Q: How does a nanobody grip a largely helical surface where aromatic rings and methionines lie among charged side chains? The target is the Shewanella protein annotated as DNA damage-inducible gene in SOS regulon, dependent on cyclic AMP and H-NS.

Target sequence: MAVITQFVVVRDGVEKMTFTSKKEADAYDKMLDIADSLIPFIDNAECGLDEATTEKLAFYFATHKDDLSSLLKGTSPNVATAPVKKAARKAAEND

Starting nanobody: QVQLQESGGGLVQPGGSLRLSCAASGSISGIISMGWYRQDPGKGRELVALIDSEGMTIYAGSVKGRFTISRDNAKNTVYLEMSSLKPEDTAVYYCNAVKILEDGSHEHFWGQGTQVTVSS

Folding the sequences together gives this model.
Amino acid sequence: MAVITQFVVVRDGVEKMTFTSKKEADAYDKMLDIADSLIPFIDNAECGLDEATTEKLAFYFATHKDDLSSLLKGTSPNVATAPVKKAARKAAEND
Amino acid sequence: QVQLQESGGGLVQPGGSLRLSCAASGSISGIISMGWYRQDPGKGRELVALIDSEGMTIYAGSVKGRFTISRDNAKNTVYLEMSSLKPEDTAVYYCNAVKILEDGSHEHFWGQGTQVTVSS
């Protein structure tokens, strides 16, 4: 039998996600604050999006904020420059 | 520290179907998104589909309506149901997981890749 410490992020009485590190939970909670702030920002574009679509975009932007930030600065997104892990390359590095 | 194990690739005729699986293990606390990318030789990886911790899904336009991503919340496993496969879908498919770090930055983890070949 193991004892596990967990930190649950809760919004409006709803459990959103559970972490084993308080700092990870705090970081996720802050990311949700960013998503909340993006909702009115997206609404101001007046694209006629329904509430569900706006929330989807806000959460997508927040969960990809590093890539979004790179795009806004004119640099390559992290996904486009992320290293490709191949078995052959990994094996060569471990010789 | 996050290990991703893909399975389900193979050779299939045009119009056929495949189901890819990706199981996450190791230090899986903090994974906020999982998904699939694919890569043609000599090109960068392109997003195919992803699913986030809220269950929101995103698809590349080229696969929308043909592919479905789903997640087994209990097993940290994602699936990609691929139907109506076309030769253009031929690629190495990589599982991706995004983990939020304690400083708020994101780290990407990748599987070894599984080959999908659509050919008559």

A: It has to cover nonpolar surface while finding partners for polar groups that lose their water. All structures and outcomes here are computed, and none is confirmed by experiment. Numbering is sequential along each chain and follows no antibody scheme.

Q: What does I31V do in the binder's CDR1?

A: I31 only grazes target M17, and the mutation is predicted to be neutral. Valine makes the same marginal contact, so the missing carbon probably matters little. The starting design remains the running best.

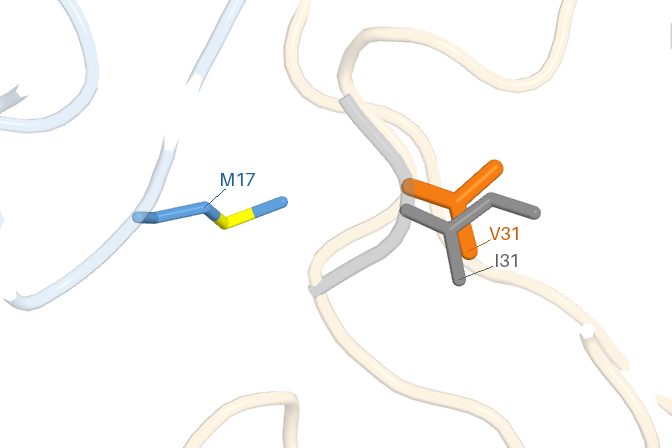
I31V is shown beside target M17, with the old side chain gray, the new one orange and target residues blue. These views use one predicted model apiece and draw its polar contacts as dashes; only those that persist from model to model count as bonds in the text.

Q: And D52I in CDR2, where aspartate lies against target F59?

A: Predicted affinity rises, and this variant becomes the running best. Isoleucine touches target F59 and T63, while binder S53 and E54 gain contacts with target Y28. A nonpolar side chain likely suits the phenyl ring better than a carboxylate, which is costly to strip of water.

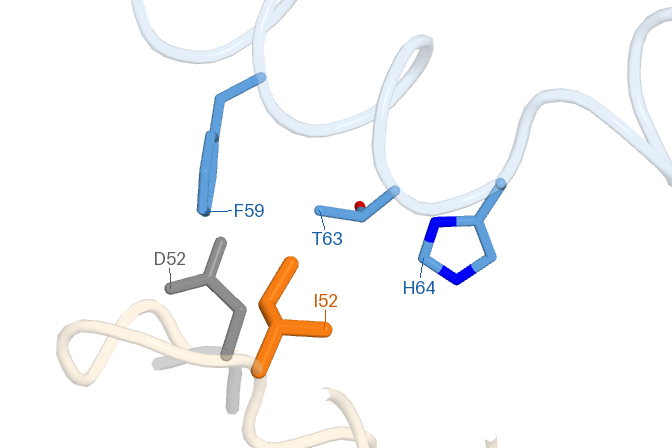
D52I is shown with target F59, T63 and H64.

Q: CDR1's G30 brushes target F19 and E24. What about G30E?

A: It is predicted to weaken binding, so glycine stays. The modelled pose is too uncertain to read contacts from, leaving crowding or repulsion from target E24 as conjecture.

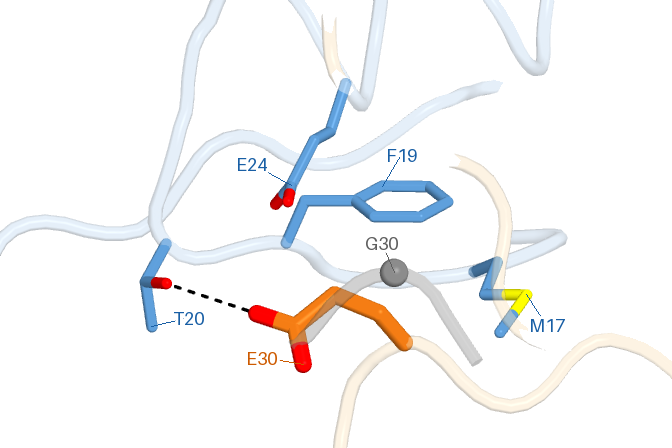
G30E is shown with target M17, F19, T20 and E24.

Q: How does I58L fare, where CDR2 rests on target Y60?

A: Predicted affinity holds steady, and isoleucine stays. Leucine touches target K56 as well as Y60, suggesting that either isomer can cover this surface.

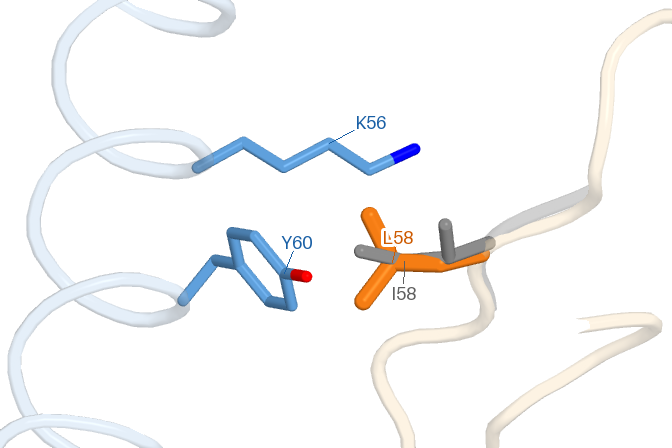
I58L appears beside target K56 and Y60.

Q: In CDR3, G104 hydrogen-bonds through its backbone to target K65. What happens with G104W?

A: The predicted effect is neutral, so the mutation is set aside. Tryptophan keeps that bond and lies against target A27, K30, I34 and K65. The contacts do not explain why the extra packing brings no gain.

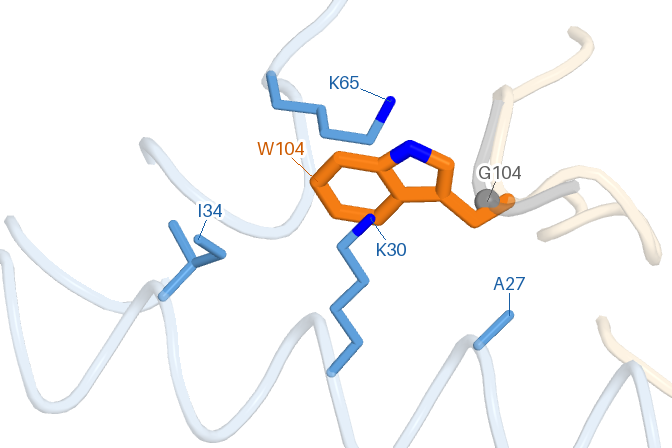
G104W appears among target A27, K30, I34 and K65.

Q: And S105N next door, where serine skims target K65 and D66?

A: Predicted binding is about the same, and serine stays. Asparagine remains just as peripheral, which probably accounts for the indifference.

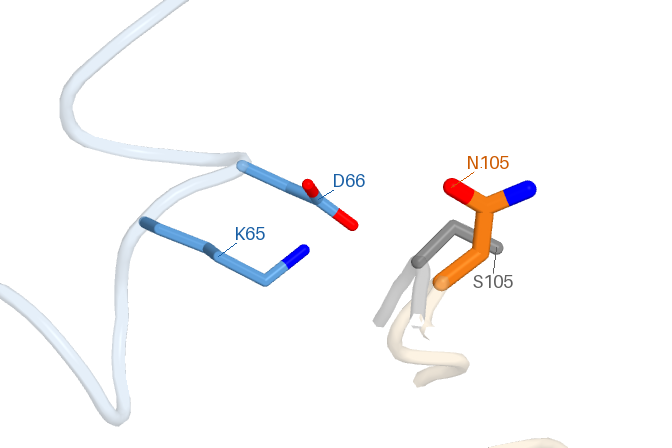
S105N is drawn with target K65 and D66.

Q: CDR2's E54 forms a salt bridge with target K16, hydrogen-bonds to Y28 and touches F59. What does E54F do?

A: It is predicted to be neutral and is not adopted. The ring meets target K16, L32 and F59, and that packing may offset the lost polar bonds.

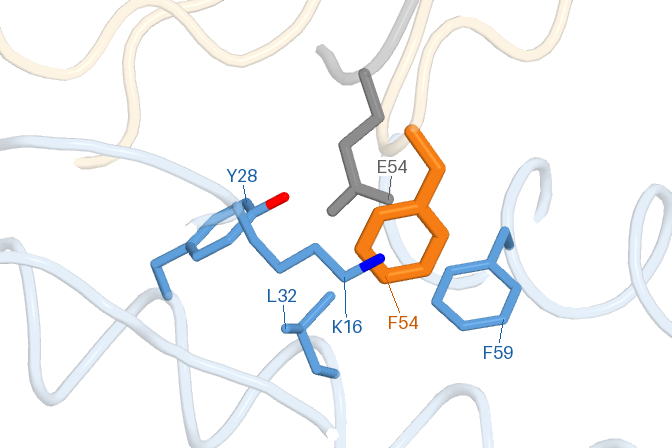
E54F is drawn with target K16, Y28, L32 and F59.

Q: What about L50Y, where CDR2 leans on target H64?

A: This is predicted to destabilize the complex, so leucine stays. Tyrosine still touches target H64, and the contacts offer no clear cause. The larger, stiffer side chain may fit less comfortably.

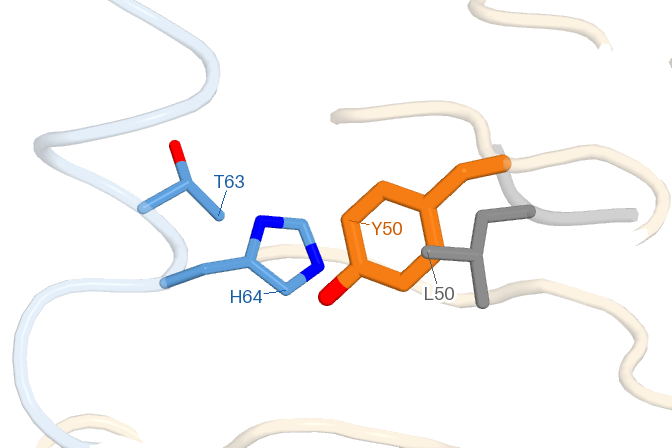
L50Y is shown beside target T63 and H64.

Q: CDR3's I100 sits against target A27, Y28 and M31. How does I100Y fare?

A: The predicted effect is negative. Tyrosine leaves target Y28, reaching K65 and the backbone of A62. Despite some new contacts elsewhere, binder S53 loses its hydrogen bond to target Y28, and binder H106 its bond to the target T63 backbone. The ring probably unsettles its surroundings.

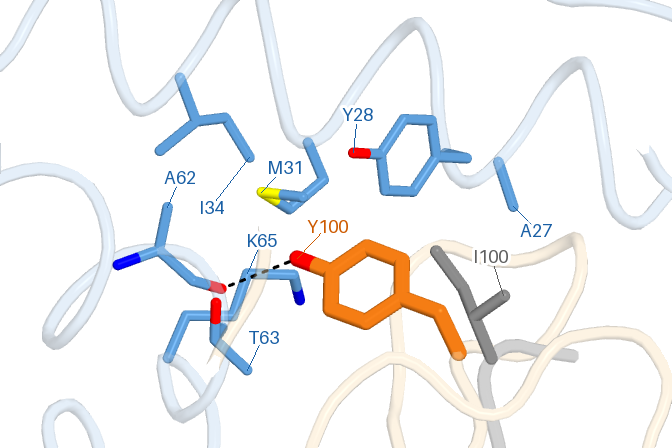
I100Y appears among target A27, Y28, M31, A62 and K65.

Q: And I100L, against those same target residues?

A: Predicted affinity hardly moves, and I100 stays. Leucine keeps target A27 and Y28 but loses M31. Binder H106 loses the same bond here, so that loss alone is unlikely to explain the tyrosine result. An aliphatic side chain of this size seems to fit better.

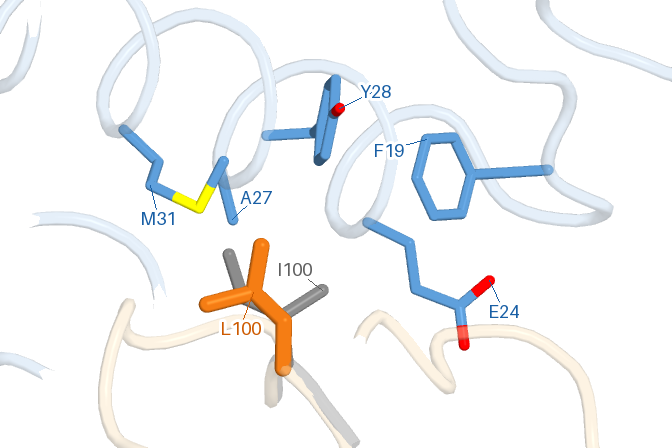
I100L appears among target F19, E24, A27, Y28 and M31.

Q: M56 in CDR2 touches target K56 and F59. What does M56W do?

A: It is predicted to strengthen binding and joins D52I in the running best. Tryptophan keeps those partners and extends to target A52 and E55, while binder framework residue R45 gains contacts with target A82 and P83. The broad indole plausibly covers more of the helix than methionine can.

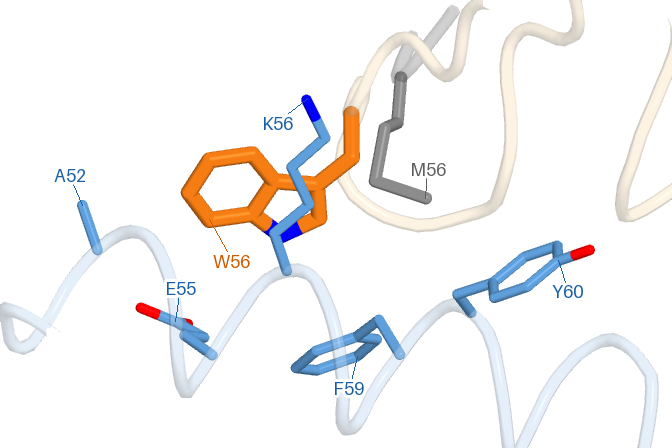
M56W is shown with target A52, E55, K56, F59 and Y60.

Q: What about E54R, replacing the glutamate paired with target K16?

A: Predicted affinity falls. Arginine forms a salt bridge with target E55 but brings positive charge close to K16, and binder W56 loses target A52. Repulsion and disturbed packing probably outweigh the new pairing.

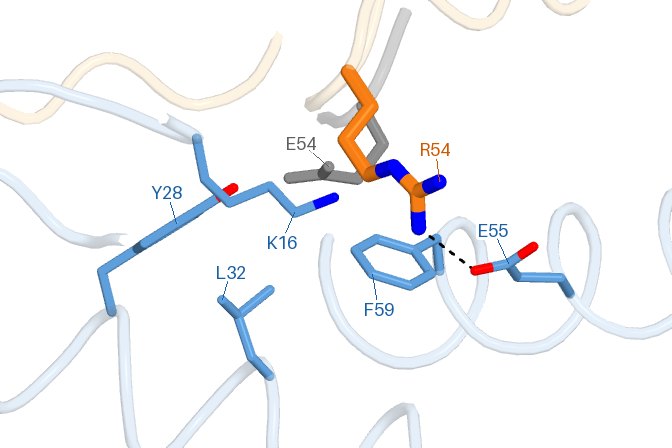
E54R is shown with target K16, Y28, L32, E55 and F59.

Q: And G30F, where glycine lightly touches target M17, F19 and E24?

A: That is predicted to be strongly deleterious. The ring presses against target F19 and E24, while binder S29 loses its hydrogen bonds and packing with target T20. Together with G30E, this suggests that the loop needs glycine's small size or backbone freedom.

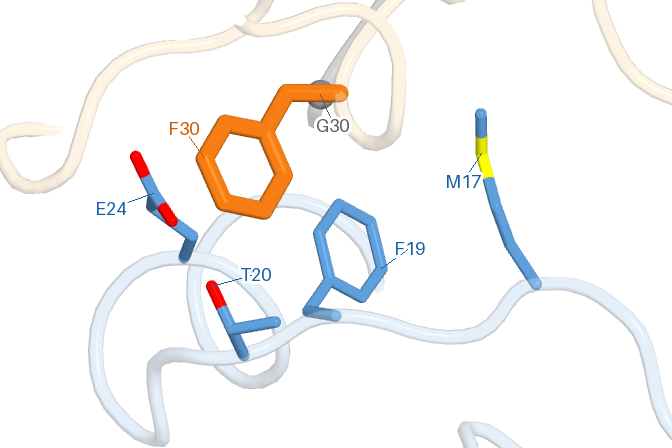
G30F is drawn with target M17, F19, T20 and E24.

Q: E54 still contacts target K16, Y28 and F59. How does E54W fare?

A: It is predicted to weaken binding, so glutamate stays. Tryptophan touches target K16 and F59 without the polar bonds, and binder W56 and I58 lose some packing. Since phenylalanine is tolerated in the earlier M56 background, the trouble may be bulk beside W56 more than the missing charge.

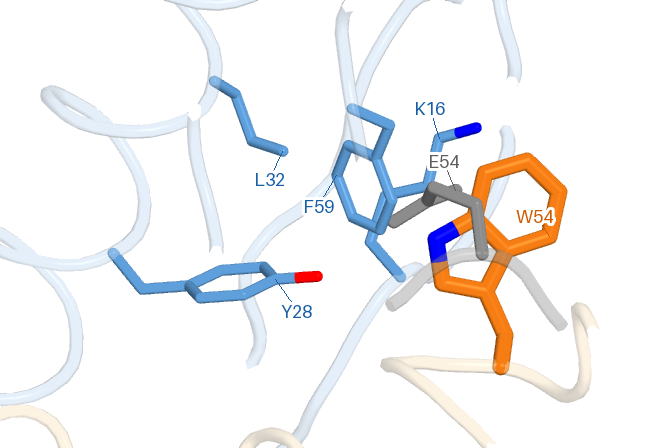
E54W is drawn with target K16, Y28, L32 and F59.

Q: In the running best, CDR2's S53 hydrogen-bonds to target T63. What does S53P do?

A: The predicted effect is neutral, and serine stays. Proline nestles against target Y28, M31 and T63, perhaps compensating for the lost bond and some lost packing nearby.

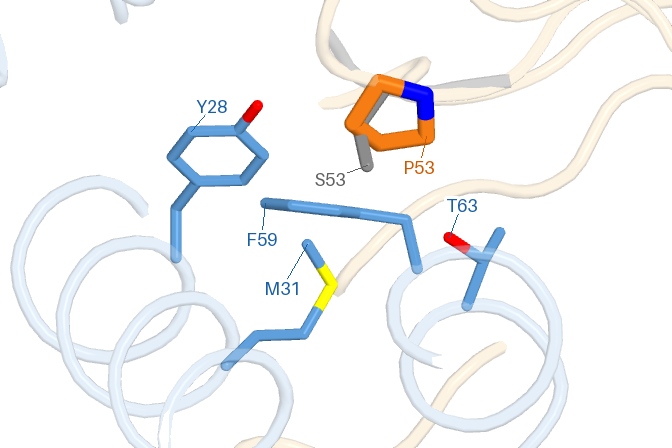
S53P appears with target Y28, M31, F59 and T63.

Q: What about K99W in CDR3, where lysine scarcely reaches target E24?

A: The mutation is predicted to destabilize the complex and is dropped. Tryptophan hydrogen-bonds to target E24, but binder I100 trades target M31 for F19. That shift, or removing a positive charge near a glutamate, may be responsible.

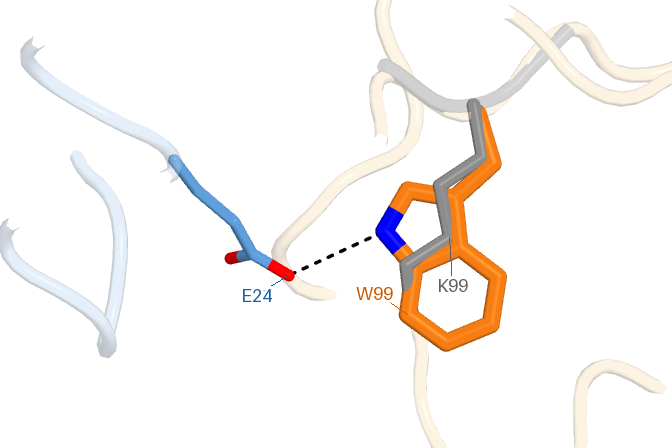
K99W appears beside target E24.

Q: And S53F, again replacing the serine bonded to target T63?

A: Predicted affinity is essentially unchanged, so serine remains. Phenylalanine touches target M17, while binder I32 and L50 gain contacts and R45 and I52 lose some. These exchanges may roughly cancel.

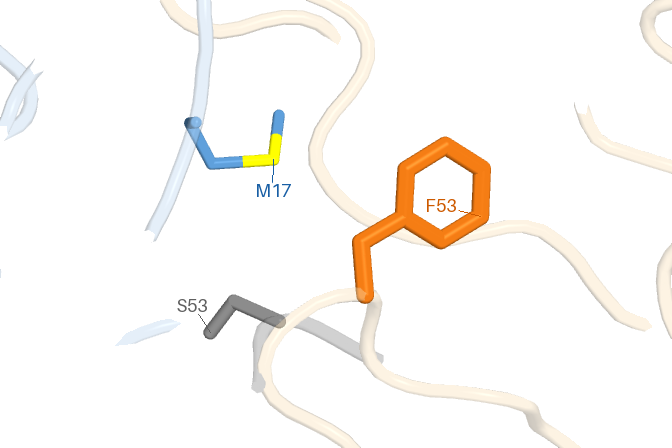
S53F is shown beside target M17, with the old binder laid onto the new pose.

Q: CDR3's E102 hydrogen-bonds to target S21 and touches K23. What happens with E102D?

A: It is predicted to be neutral and is not carried forward. Aspartate sits near the like charge of target E24 but preserves both interactions, so either length appears workable.

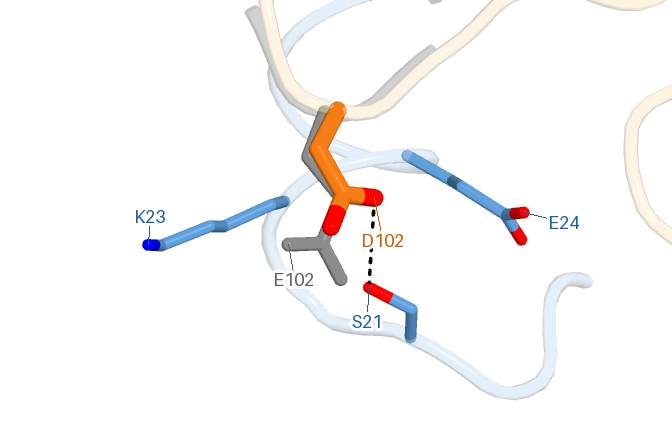
E102D is shown with target S21, K23 and E24.

Q: H106 in CDR3 touches target T63 and K65, bonds to the T63 backbone, and uses its own backbone to bond to D66. What does H106Q do?

A: The predicted effect is positive, making this variant the running best. Glutamine keeps the backbone bond to target D66 and hydrogen-bonds to the target backbone at A62, T63, K65 and D66. Its flexible amide both donates and accepts hydrogen bonds, and probably matches this stretch better than a rigid ring.

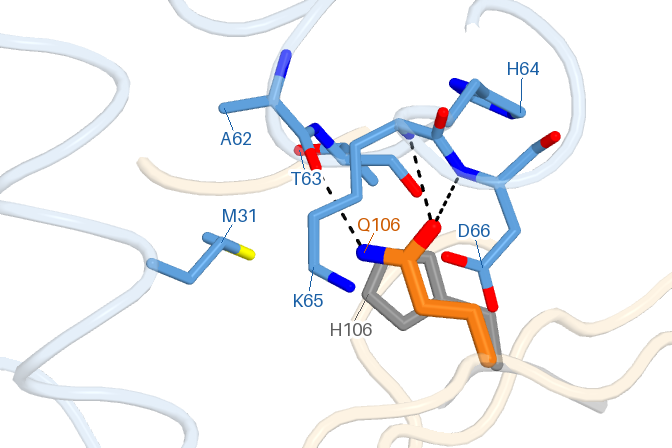
H106Q is shown with target M31, A62, T63, H64, K65 and D66.

Q: Which design is best overall?

A: The one carrying D52I, M56W and H106Q. Its predicted binding is far better than that of the starting design, and its interface is modelled with confidence.

Final sequence: QVQLQESGGGLVQPGGSLRLSCAASGSISGIISMGWYRQDPGKGRELVALIISEGWTIYAGSVKGRFTISRDNAKNTVYLEMSSLKPEDTAVYYCNAVKILEDGSQEHFWGQGTQVTVSS

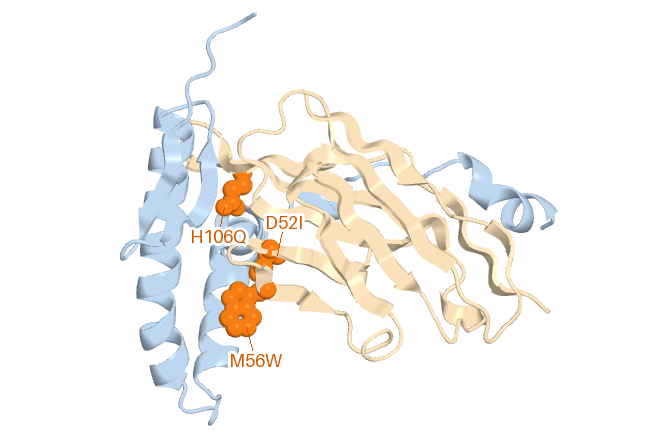
The final complex shows the target in pale blue and the binder in pale orange, with the side chains changed by D52I, M56W and H106Q as orange spheres.

Q: What does this target want from a binder?

A: The predictions favor nonpolar CDR2 side chains on the helix around target F59, with isoleucine at binder position 52, a broad aromatic at 56 and an aliphatic residue at 58. In CDR3, they favor glutamine at 106 to engage the target backbone, and isoleucine or leucine at 100 near target A27. Either acidic residue serves at binder 102. Glutamate at binder 54 suits target K16 and Y28, though phenylalanine is tolerated alongside M56.

They also favor keeping binder G30, next to the S29 hydrogen bonds with target T20. On the binder, they disfavor tyrosine at 50 or 100, arginine or tryptophan at 54, tryptophan at 99 and especially phenylalanine at 30. Extra contact alone does not ensure a predicted gain, so the predictions favor matching each side chain to its local chemistry while leaving its neighbours' interactions intact.